# Substitutions in a nanobody against an ACT domain-containing protein

The target is an amino acid-binding ACT domain-containing protein from Pseudomonadota.

Target sequence: MYDLQFHLMNRPGTLAELGEAMGRAGVPFEGGGVFSNGDQAIAHFLFLDGEAAARAAAEAGIPVIAIRNPLIRRLKQGTPGQLGAISRALAEAGVNVLVQYSDHRNRLVLICDQEDVARRVTEEWSVGDDLPIEAQ

Starting nanobody, numbered sequentially rather than by an antibody scheme: EVQLVESGGGLVQPGGSLTLSCAASGSISSAFLVAWYRQAPGKKRELVAGILKSGGTGYADSVKGRFTISRDNAKNSVYLQMNSLRAEDTAVYYCAVFEVGNTELGHWGQGTLVTVSS

Here is the predicted structure of the unmutated complex.
Amino acid sequence: MYDLQFHLMNRPGTLAELGEAMGRAGVPFEGGGVFSNGDQAIAHFLFLDGEAAARAAAEAGIPVIAIRNPLIRRLKQGTPGQLGAISRALAEAGVNVLVQYSDHRNRLVLICDQEDVARRVTEEWSVGDDLPIEAQ
Amino acid sequence: EVQLVESGGGLVQPGGSLTLSCAASGSISSAFLVAWYRQAPGKKRELVAGILKSGGTGYADSVKGRFTISRDNAKNSVYLQMNSLRAEDTAVYYCAVFEVGNTELGHWGQGTLVTVSS
């Protein structure tokens, strides 16, 4: 799984241009989000095929700013406070969360400044091979 | 940590050709994406051409058929051959290298100016 970071102008149509570029290339989005900051918007989108996504962006002239393998975890359903619990565990280990969103499979997606530490201290929320196949 | 230095920019007439070069201070053979970007005055920076780790290439529609990206991993270098240049190609051109990493943005050069004018 790859997170690609894009910077978009904060105006109508710029997200549509990105979405159309991925659609023309047959590249599905697996998750992500867009957050405005003044006249720009910071976009993070999750892809299974990071090379196909980067190629589609190149063909559309859309700047890729960064490419990452994010940390993926699963919060316990029906238990309030799980985001607080995982975020506290990261904070107590001195790990800063740079990006957080959810994917289309109800998983927590994280980009942290200390990847190996973040992976270790969040092992309680790891995703395993026991995920239902029909949930694919 | 990896330093990138662009060169080969300059003044060229419409229809002319230029070759841009980007020298890296270290190996770029493992990079996920190696690319050329450009920024014209008053416009946003755009991706012009890229080479993926797999060797696949991609080009913006505005440059397809005119520009060719290539790399030489033995020399840690990236090239952009620009043919049939037009006034709208006038911009500062940047070389960029993207590695898969969770905490760092891509590595960028300082840019080289290309001016297409009569």

All structures here, and all effects on binding, are computational predictions rather than measurements.

## p.Thr57Asp

The first mutant puts an acid in place of Thr57 in the binder's CDR2. The starting nanobody cannot be placed reliably on the target, so this threonine has no assignable partners.

Note that p.Thr57Asp weakens predicted affinity. The mutant's placement is also uncertain, leaving no contacts to explain the loss. The starting design remains the parent sequence, on which the next mutant is built.

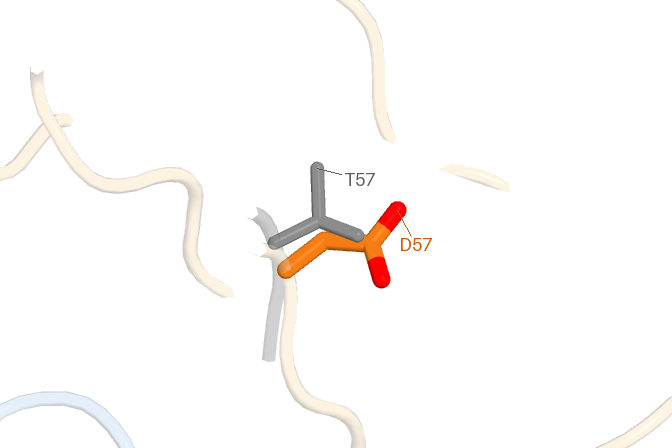
The p.Thr57Asp site, with the old side chain gray and the new one orange; target residues, blue in these close-ups, are too distant to appear here. Here and below, any dashes link polar atoms that lie close in one sampled model; only those that persist from model to model count as bonds in the text.

## p.Glu99Tyr

In CDR3, binder Glu99, likewise without assignable partners, becomes a neutral aromatic residue.

What happens to predicted binding is that it rises sharply, and this mutant becomes the parent sequence. The nanobody now has a credible position on the target, yet Tyr99 only grazes target Ile67. So little contact does not explain the gain; removing an unfavorable charge may matter as much as adding the ring.

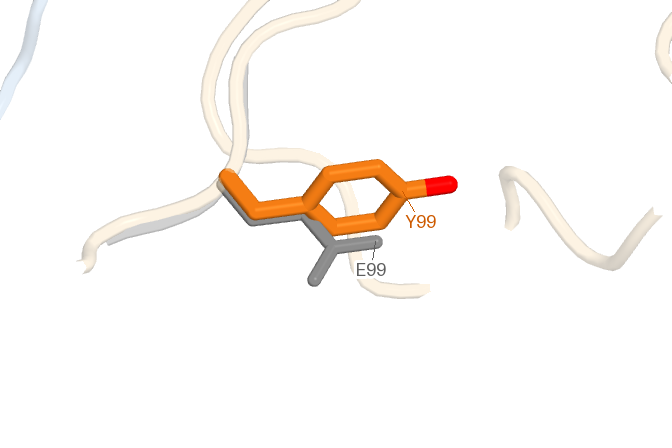
The p.Glu99Tyr site, with no target residue near enough to show.

## p.Gly101Ser

Serine replaces Gly101 in CDR3, whose backbone hydrogen-bonds to that of target Ile67.

Benchmarked against the parent sequence, the mutant ranks higher for predicted binding and is carried forward. Ser101 keeps the Ile67 bond and adds one from its backbone to target Arg68. Nearby, binder Asn102 engages target Asn69, while binder Val100 shifts from target Ile67 and Arg68 to Tyr2. Serine is less flexible than glycine and may steady a loop shape that suits this surface.

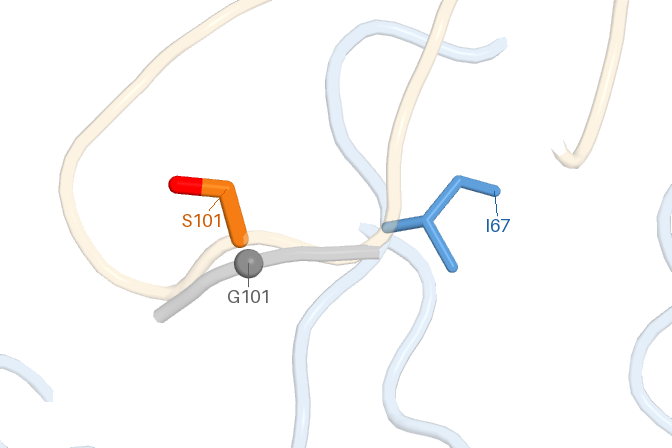
The p.Gly101Ser substitution beside target Ile67.

## p.Thr103Asp

Thr103 in CDR3, which rests against target Asp113, is changed to aspartate.

In terms of modelled binding, this is a step backward, and threonine stays. Asp103 scarcely reaches Asp113, and binder Ser101 and Asn102 lose their backbone hydrogen bonds to target Arg68. Repulsion between the two carboxylates probably displaces this part of the loop.

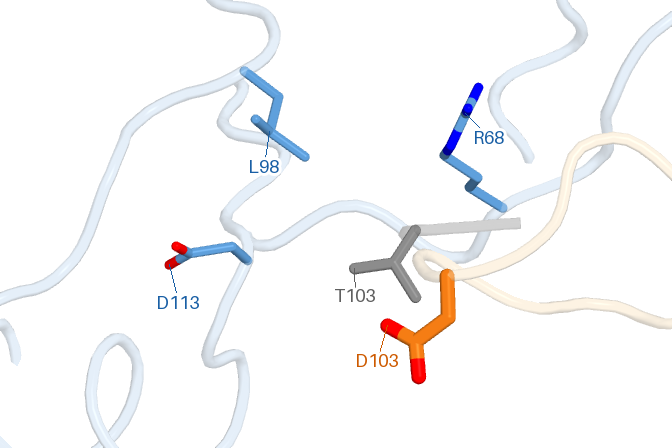
The p.Thr103Asp substitution with target Arg68, Leu98 and Asp113.

## p.Leu52His

Histidine replaces Leu52, a CDR2 residue lying against Glu51 in a target helix.

The substitution seems to diminish predicted affinity greatly and is dropped. His52 still meets Glu51, but binder Leu33 and Tyr37 lose contacts with target Val64, and binder Thr57 loses a backbone hydrogen bond to target Arg55. The rigid ring may fit only by shifting the surrounding interface.

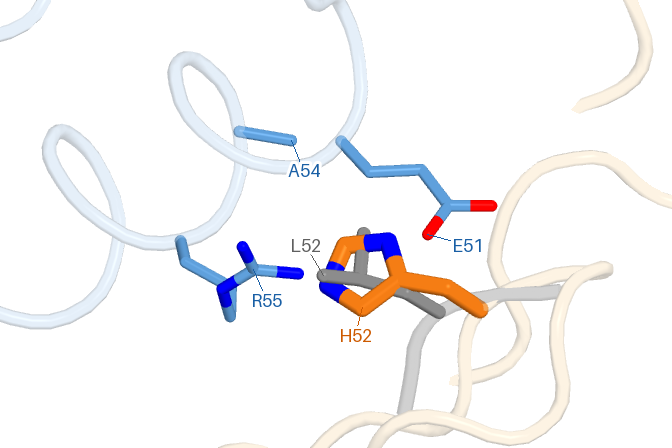
The p.Leu52His substitution with target Glu51, Ala54 and Arg55.

## p.Gly106Val

Gly106 in CDR3 shares a main-chain hydrogen bond with Ile65 in a target strand. This mutant gives it a branched side chain.

Note that p.Gly106Val severely weakens computed affinity, so glycine is retained. The nanobody can no longer be positioned with confidence. Plausibly, valine crowds the site or resists the backbone shape needed for pairing.

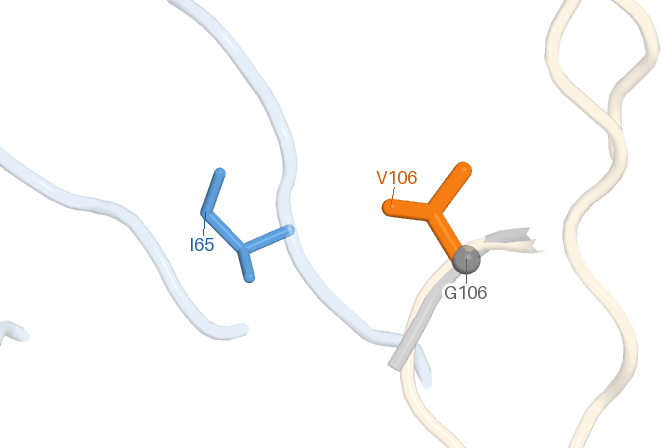
The p.Gly106Val substitution near target Ile65.

## p.Phe98Ile

Phe98 in CDR3 lies against target Val64 and Ile65. Isoleucine keeps the position hydrophobic but exchanges the ring for a smaller, branched group.

Predicted binding goes up, and p.Phe98Ile joins the parent sequence. Ile98 contacts target Val64, Ala66 and Ile67. Elsewhere, binder Leu105 now reaches target Ile65, and binder Glu46 reaches target Gly61. The smaller side chain probably lets the nanobody settle more closely onto this nonpolar stretch.

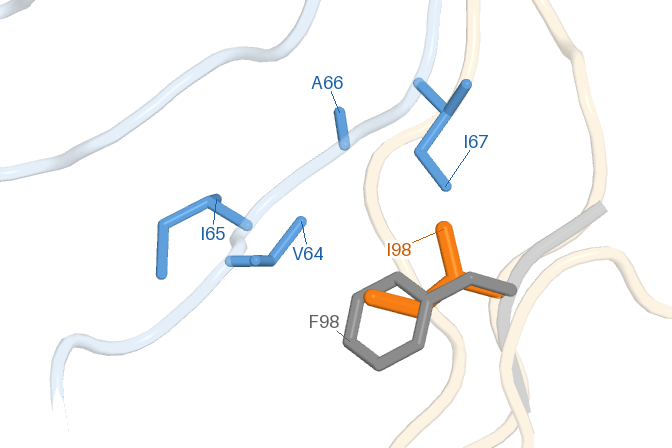
The p.Phe98Ile substitution with target Val64, Ile65, Ala66 and Ile67.

## p.Tyr59Lys

Lysine replaces Tyr59 in CDR2, which only brushes target Ala58 and Glu59.

Benchmarked against the parent sequence, the mutant ranks about equally for predicted binding and is not adopted. Lys59 stays just as peripheral, forming no salt bridge with Glu59, which may be why the charge brings no benefit. Binder Leu33 and Glu46 lose their contacts with target Val64 and Gly61, evidently at little cost.

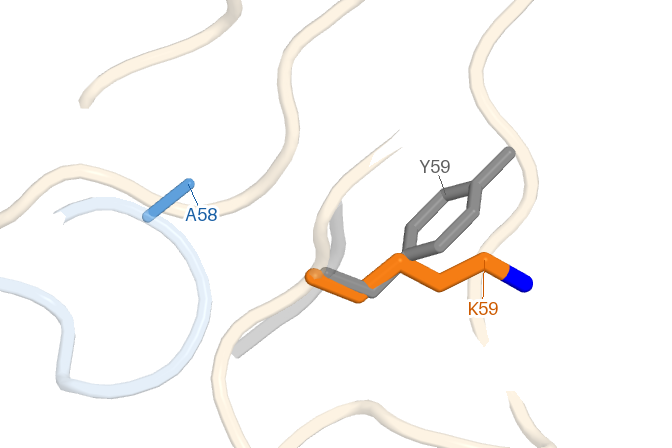
The p.Tyr59Lys substitution near target Ala58.

## p.Asn102Tyr

Asn102 in CDR3 becomes tyrosine. The asparagine hydrogen-bonds to target Glu115 and the backbones of Asn69 and Cys112, and also lies against Ile111. Its own backbone bonds to target Arg68.

In terms of predicted binding, p.Asn102Tyr is a step back, and it is set aside. Tyr102 keeps the Arg68 bond and leans on target Pro70 and Glu115, but the side-chain hydrogen bonds are gone. Ring packing apparently cannot make up for a well-placed amide.

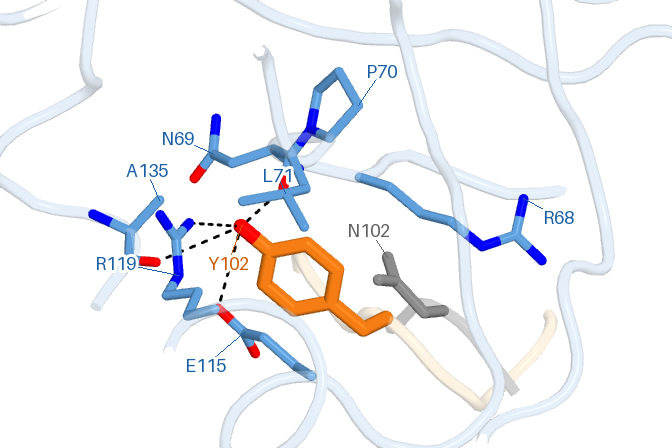
The p.Asn102Tyr substitution among target residues including Arg68, Asn69, Pro70 and Glu115.

## p.Gly106Asn

Binder Gly106, the main-chain partner of target Ile65, now receives a polar side chain.

This seems to diminish modelled affinity sharply, and the parent sequence stands. Asn106 loses the backbone bond and only skims target Ile65 and Ala66, while binder Asn102 loses its bond to target Arg68. Since both valine and asparagine fare badly, the position probably depends on glycine's small size or backbone freedom.

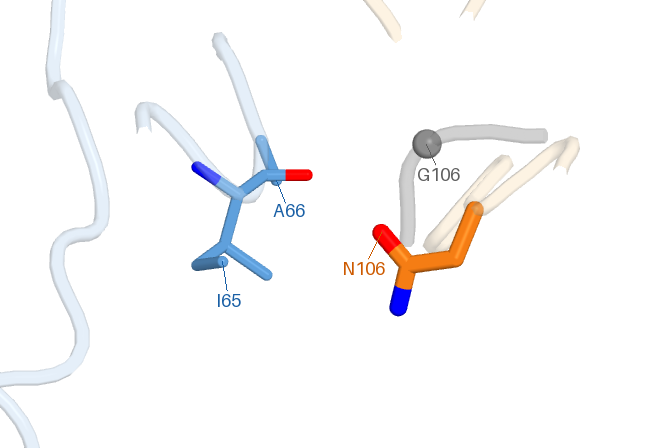
The p.Gly106Asn substitution with target Ile65 and Ala66.

## p.Ile98Glu

Glutamate replaces binder Ile98, which sits on target Val64, Ala66 and Ile67.

Note that p.Ile98Glu greatly weakens predicted affinity; isoleucine is kept. No dependable binding arrangement emerges. The likely cause is the cost of stripping water from a carboxylate to place it among nonpolar side chains.

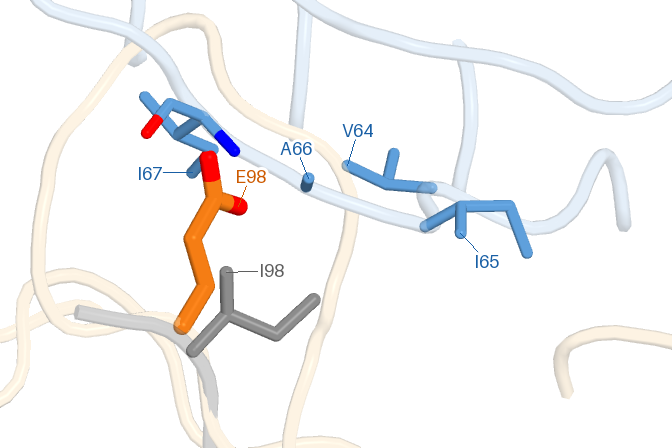
The p.Ile98Glu mutant laid onto the earlier design's pose, with target Val64, Ile65, Ala66 and Ile67.

## p.Asn102Val

Binder Asn102, whose amide links target Asn69, Cys112 and Glu115, is changed to a compact hydrophobic residue.

What happens to computed binding is that it goes down, so asparagine stays. Val102 touches Glu115 and retains the backbone bond to target Arg68, but its side chain cannot hydrogen-bond. Together with the tyrosine mutant, this points to lost polar contacts more than to size.

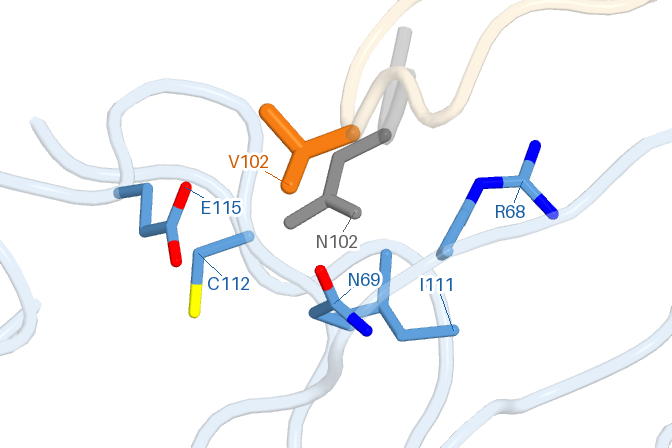
The p.Asn102Val substitution with target Arg68, Asn69, Ile111, Cys112 and Glu115.

## p.Glu104Leu

Leucine replaces Glu104 in CDR3, whose backbone hydrogen-bonds to target Arg68.

Against the parent sequence, this mutant ranks far lower for predicted binding and is discarded. Leu104 loses that bond and makes only marginal contact with target Ala66. The main-chain bond between binder Ala60 and target Ala58 also disappears. Glutamate may support the loop's shape or complement the arginine's charge, although its backbone contact alone does not explain so large an effect.

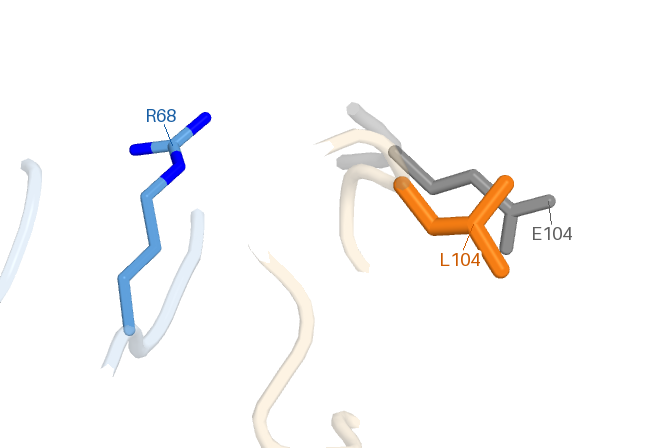
The p.Glu104Leu substitution beside target Arg68.

## p.Leu52Arg

Binder Leu52, which in the current parent sequence touches both target Glu51 and Arg55, becomes arginine.

In terms of expected binding, this is a large step backward, and it is not kept. Arg52 forms a salt bridge with Glu51 and reaches target Ala54, but also brings its positive charge close to Arg55. Repulsion and extra bulk probably outweigh the ion pair, so a salt bridge must be judged together with its neighbors.

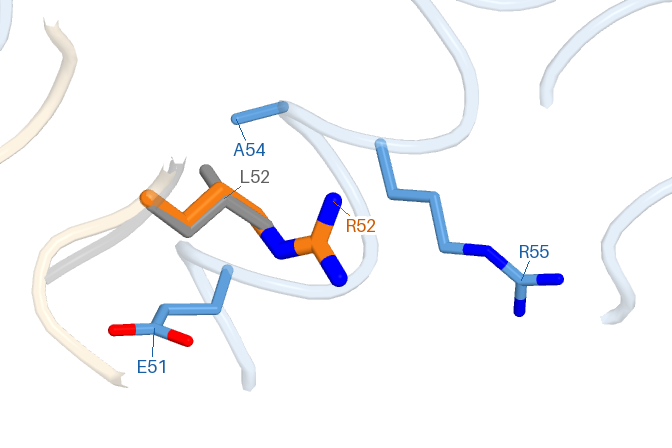
The p.Leu52Arg substitution with target Glu51, Ala54 and Arg55.

## p.Val100His

Histidine replaces Val100 in CDR3, which nestles against target Tyr2 and Asn69.

The substitution seems to cut predicted affinity substantially, and valine remains. His100 keeps both partners, adds target Ile67 and Arg68, and hydrogen-bonds to the Asn69 backbone. However, binder Leu33, Glu46 and Ala60 lose contacts with target Val64, Gly61 and Ala58, respectively. The larger side chain may gain its local contacts by tilting the rest of the nanobody away.

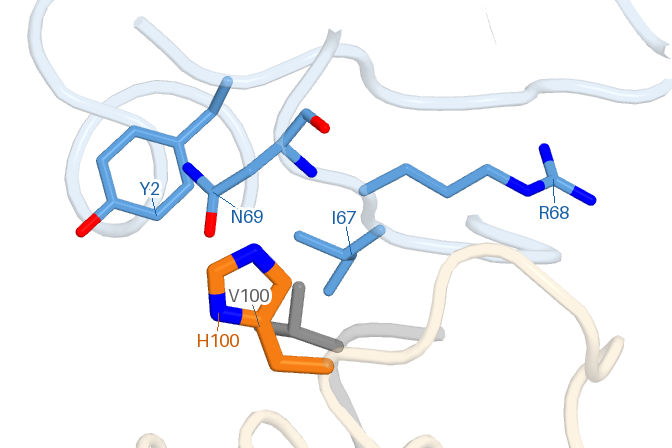
The p.Val100His substitution with target Tyr2, Ile67, Arg68 and Asn69.

## p.Leu52Thr

Binder Leu52, lying against target Glu51 and Arg55, is exchanged for a smaller residue with a hydroxyl group.

Note that p.Leu52Thr leaves predicted affinity about as it is, and the parent sequence keeps leucine. Thr52 touches and hydrogen-bonds to both partners, while binder Asn102 loses its hydrogen bond to target Glu115. Set beside histidine and arginine, this suggests that the site accepts modest, uncharged side chains, whether polar or not.

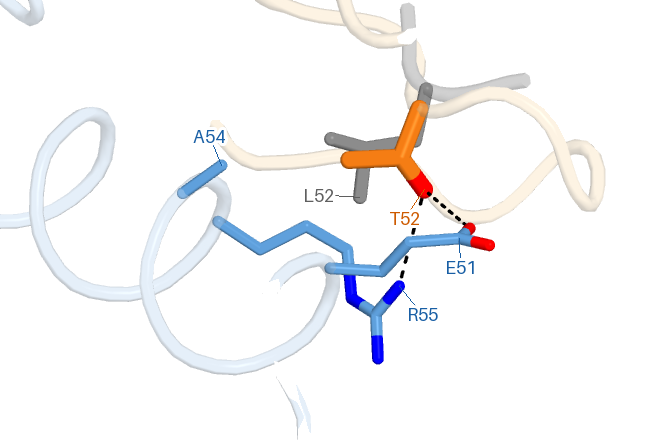
The p.Leu52Thr substitution with target Glu51, Ala54 and Arg55.

## p.Asn102Glu

Glutamate replaces binder Asn102, the hydrogen-bonding partner of target Arg68, Asn69, Cys112 and Glu115.

Predicted binding goes down, and the parent sequence is unchanged. Glu102 retains only the backbone bond to Arg68. Its carboxylate cannot donate hydrogen bonds as the amide does, and is probably repelled by Glu115.

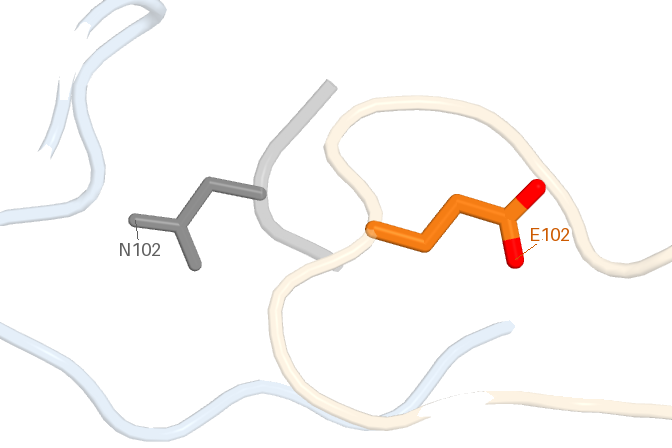
The p.Asn102Glu site, with the old binder laid onto the new pose and no target residue near enough to show.

## The resulting design

The best design of the series combines p.Phe98Ile, p.Glu99Tyr and p.Gly101Ser. It ranks far above the starting nanobody for predicted binding, and its interface is modelled with confidence.

Final sequence: EVQLVESGGGLVQPGGSLTLSCAASGSISSAFLVAWYRQAPGKKRELVAGILKSGGTGYADSVKGRFTISRDNAKNSVYLQMNSLRAEDTAVYYCAVIYVSNTELGHWGQGTLVTVSS

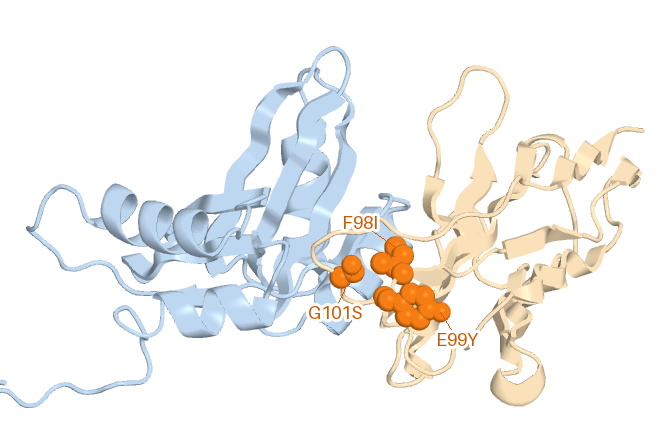
The whole final complex, with the target pale blue, the binder pale orange and the side chains that differ from the start as orange spheres.

## What this target wants from a binder

The predictions favor a CDR3 that follows the target from Val64 to Asn69, held largely through its backbone. Binder Gly106 pairs with target Ile65 and Ser101 with Ile67, while the backbones of Ser101, Asn102 and Glu104 bond to target Arg68. Binder Ile98, Leu105 and Trp108 cover the nonpolar side chains of this stretch. Outside CDR3, binder Phe32, Tyr37, Leu47, Ser54 and Ala60 extend the interface, though no mutant tests them.

Among the side chains compared, the models prefer an aliphatic residue at binder position 98, tyrosine over glutamate at 99, compact valine at 100 and serine over glycine at 101. Position 102 does best with asparagine, whose amide reaches target Asn69, Cys112 and Glu115. Threonine at 103, glutamate at 104 and glycine at 106 are worth preserving. Position 52 accepts leucine or threonine, and peripheral position 59 tolerates lysine.

The predictions disfavor acids at binder positions 57, 98, 99, 102 and 103, histidine or arginine at 52, histidine at 100, leucine at 104 and either side chain tried at 106. Overall, they favor preserving the fit of the whole interface over adding contacts at any one residue.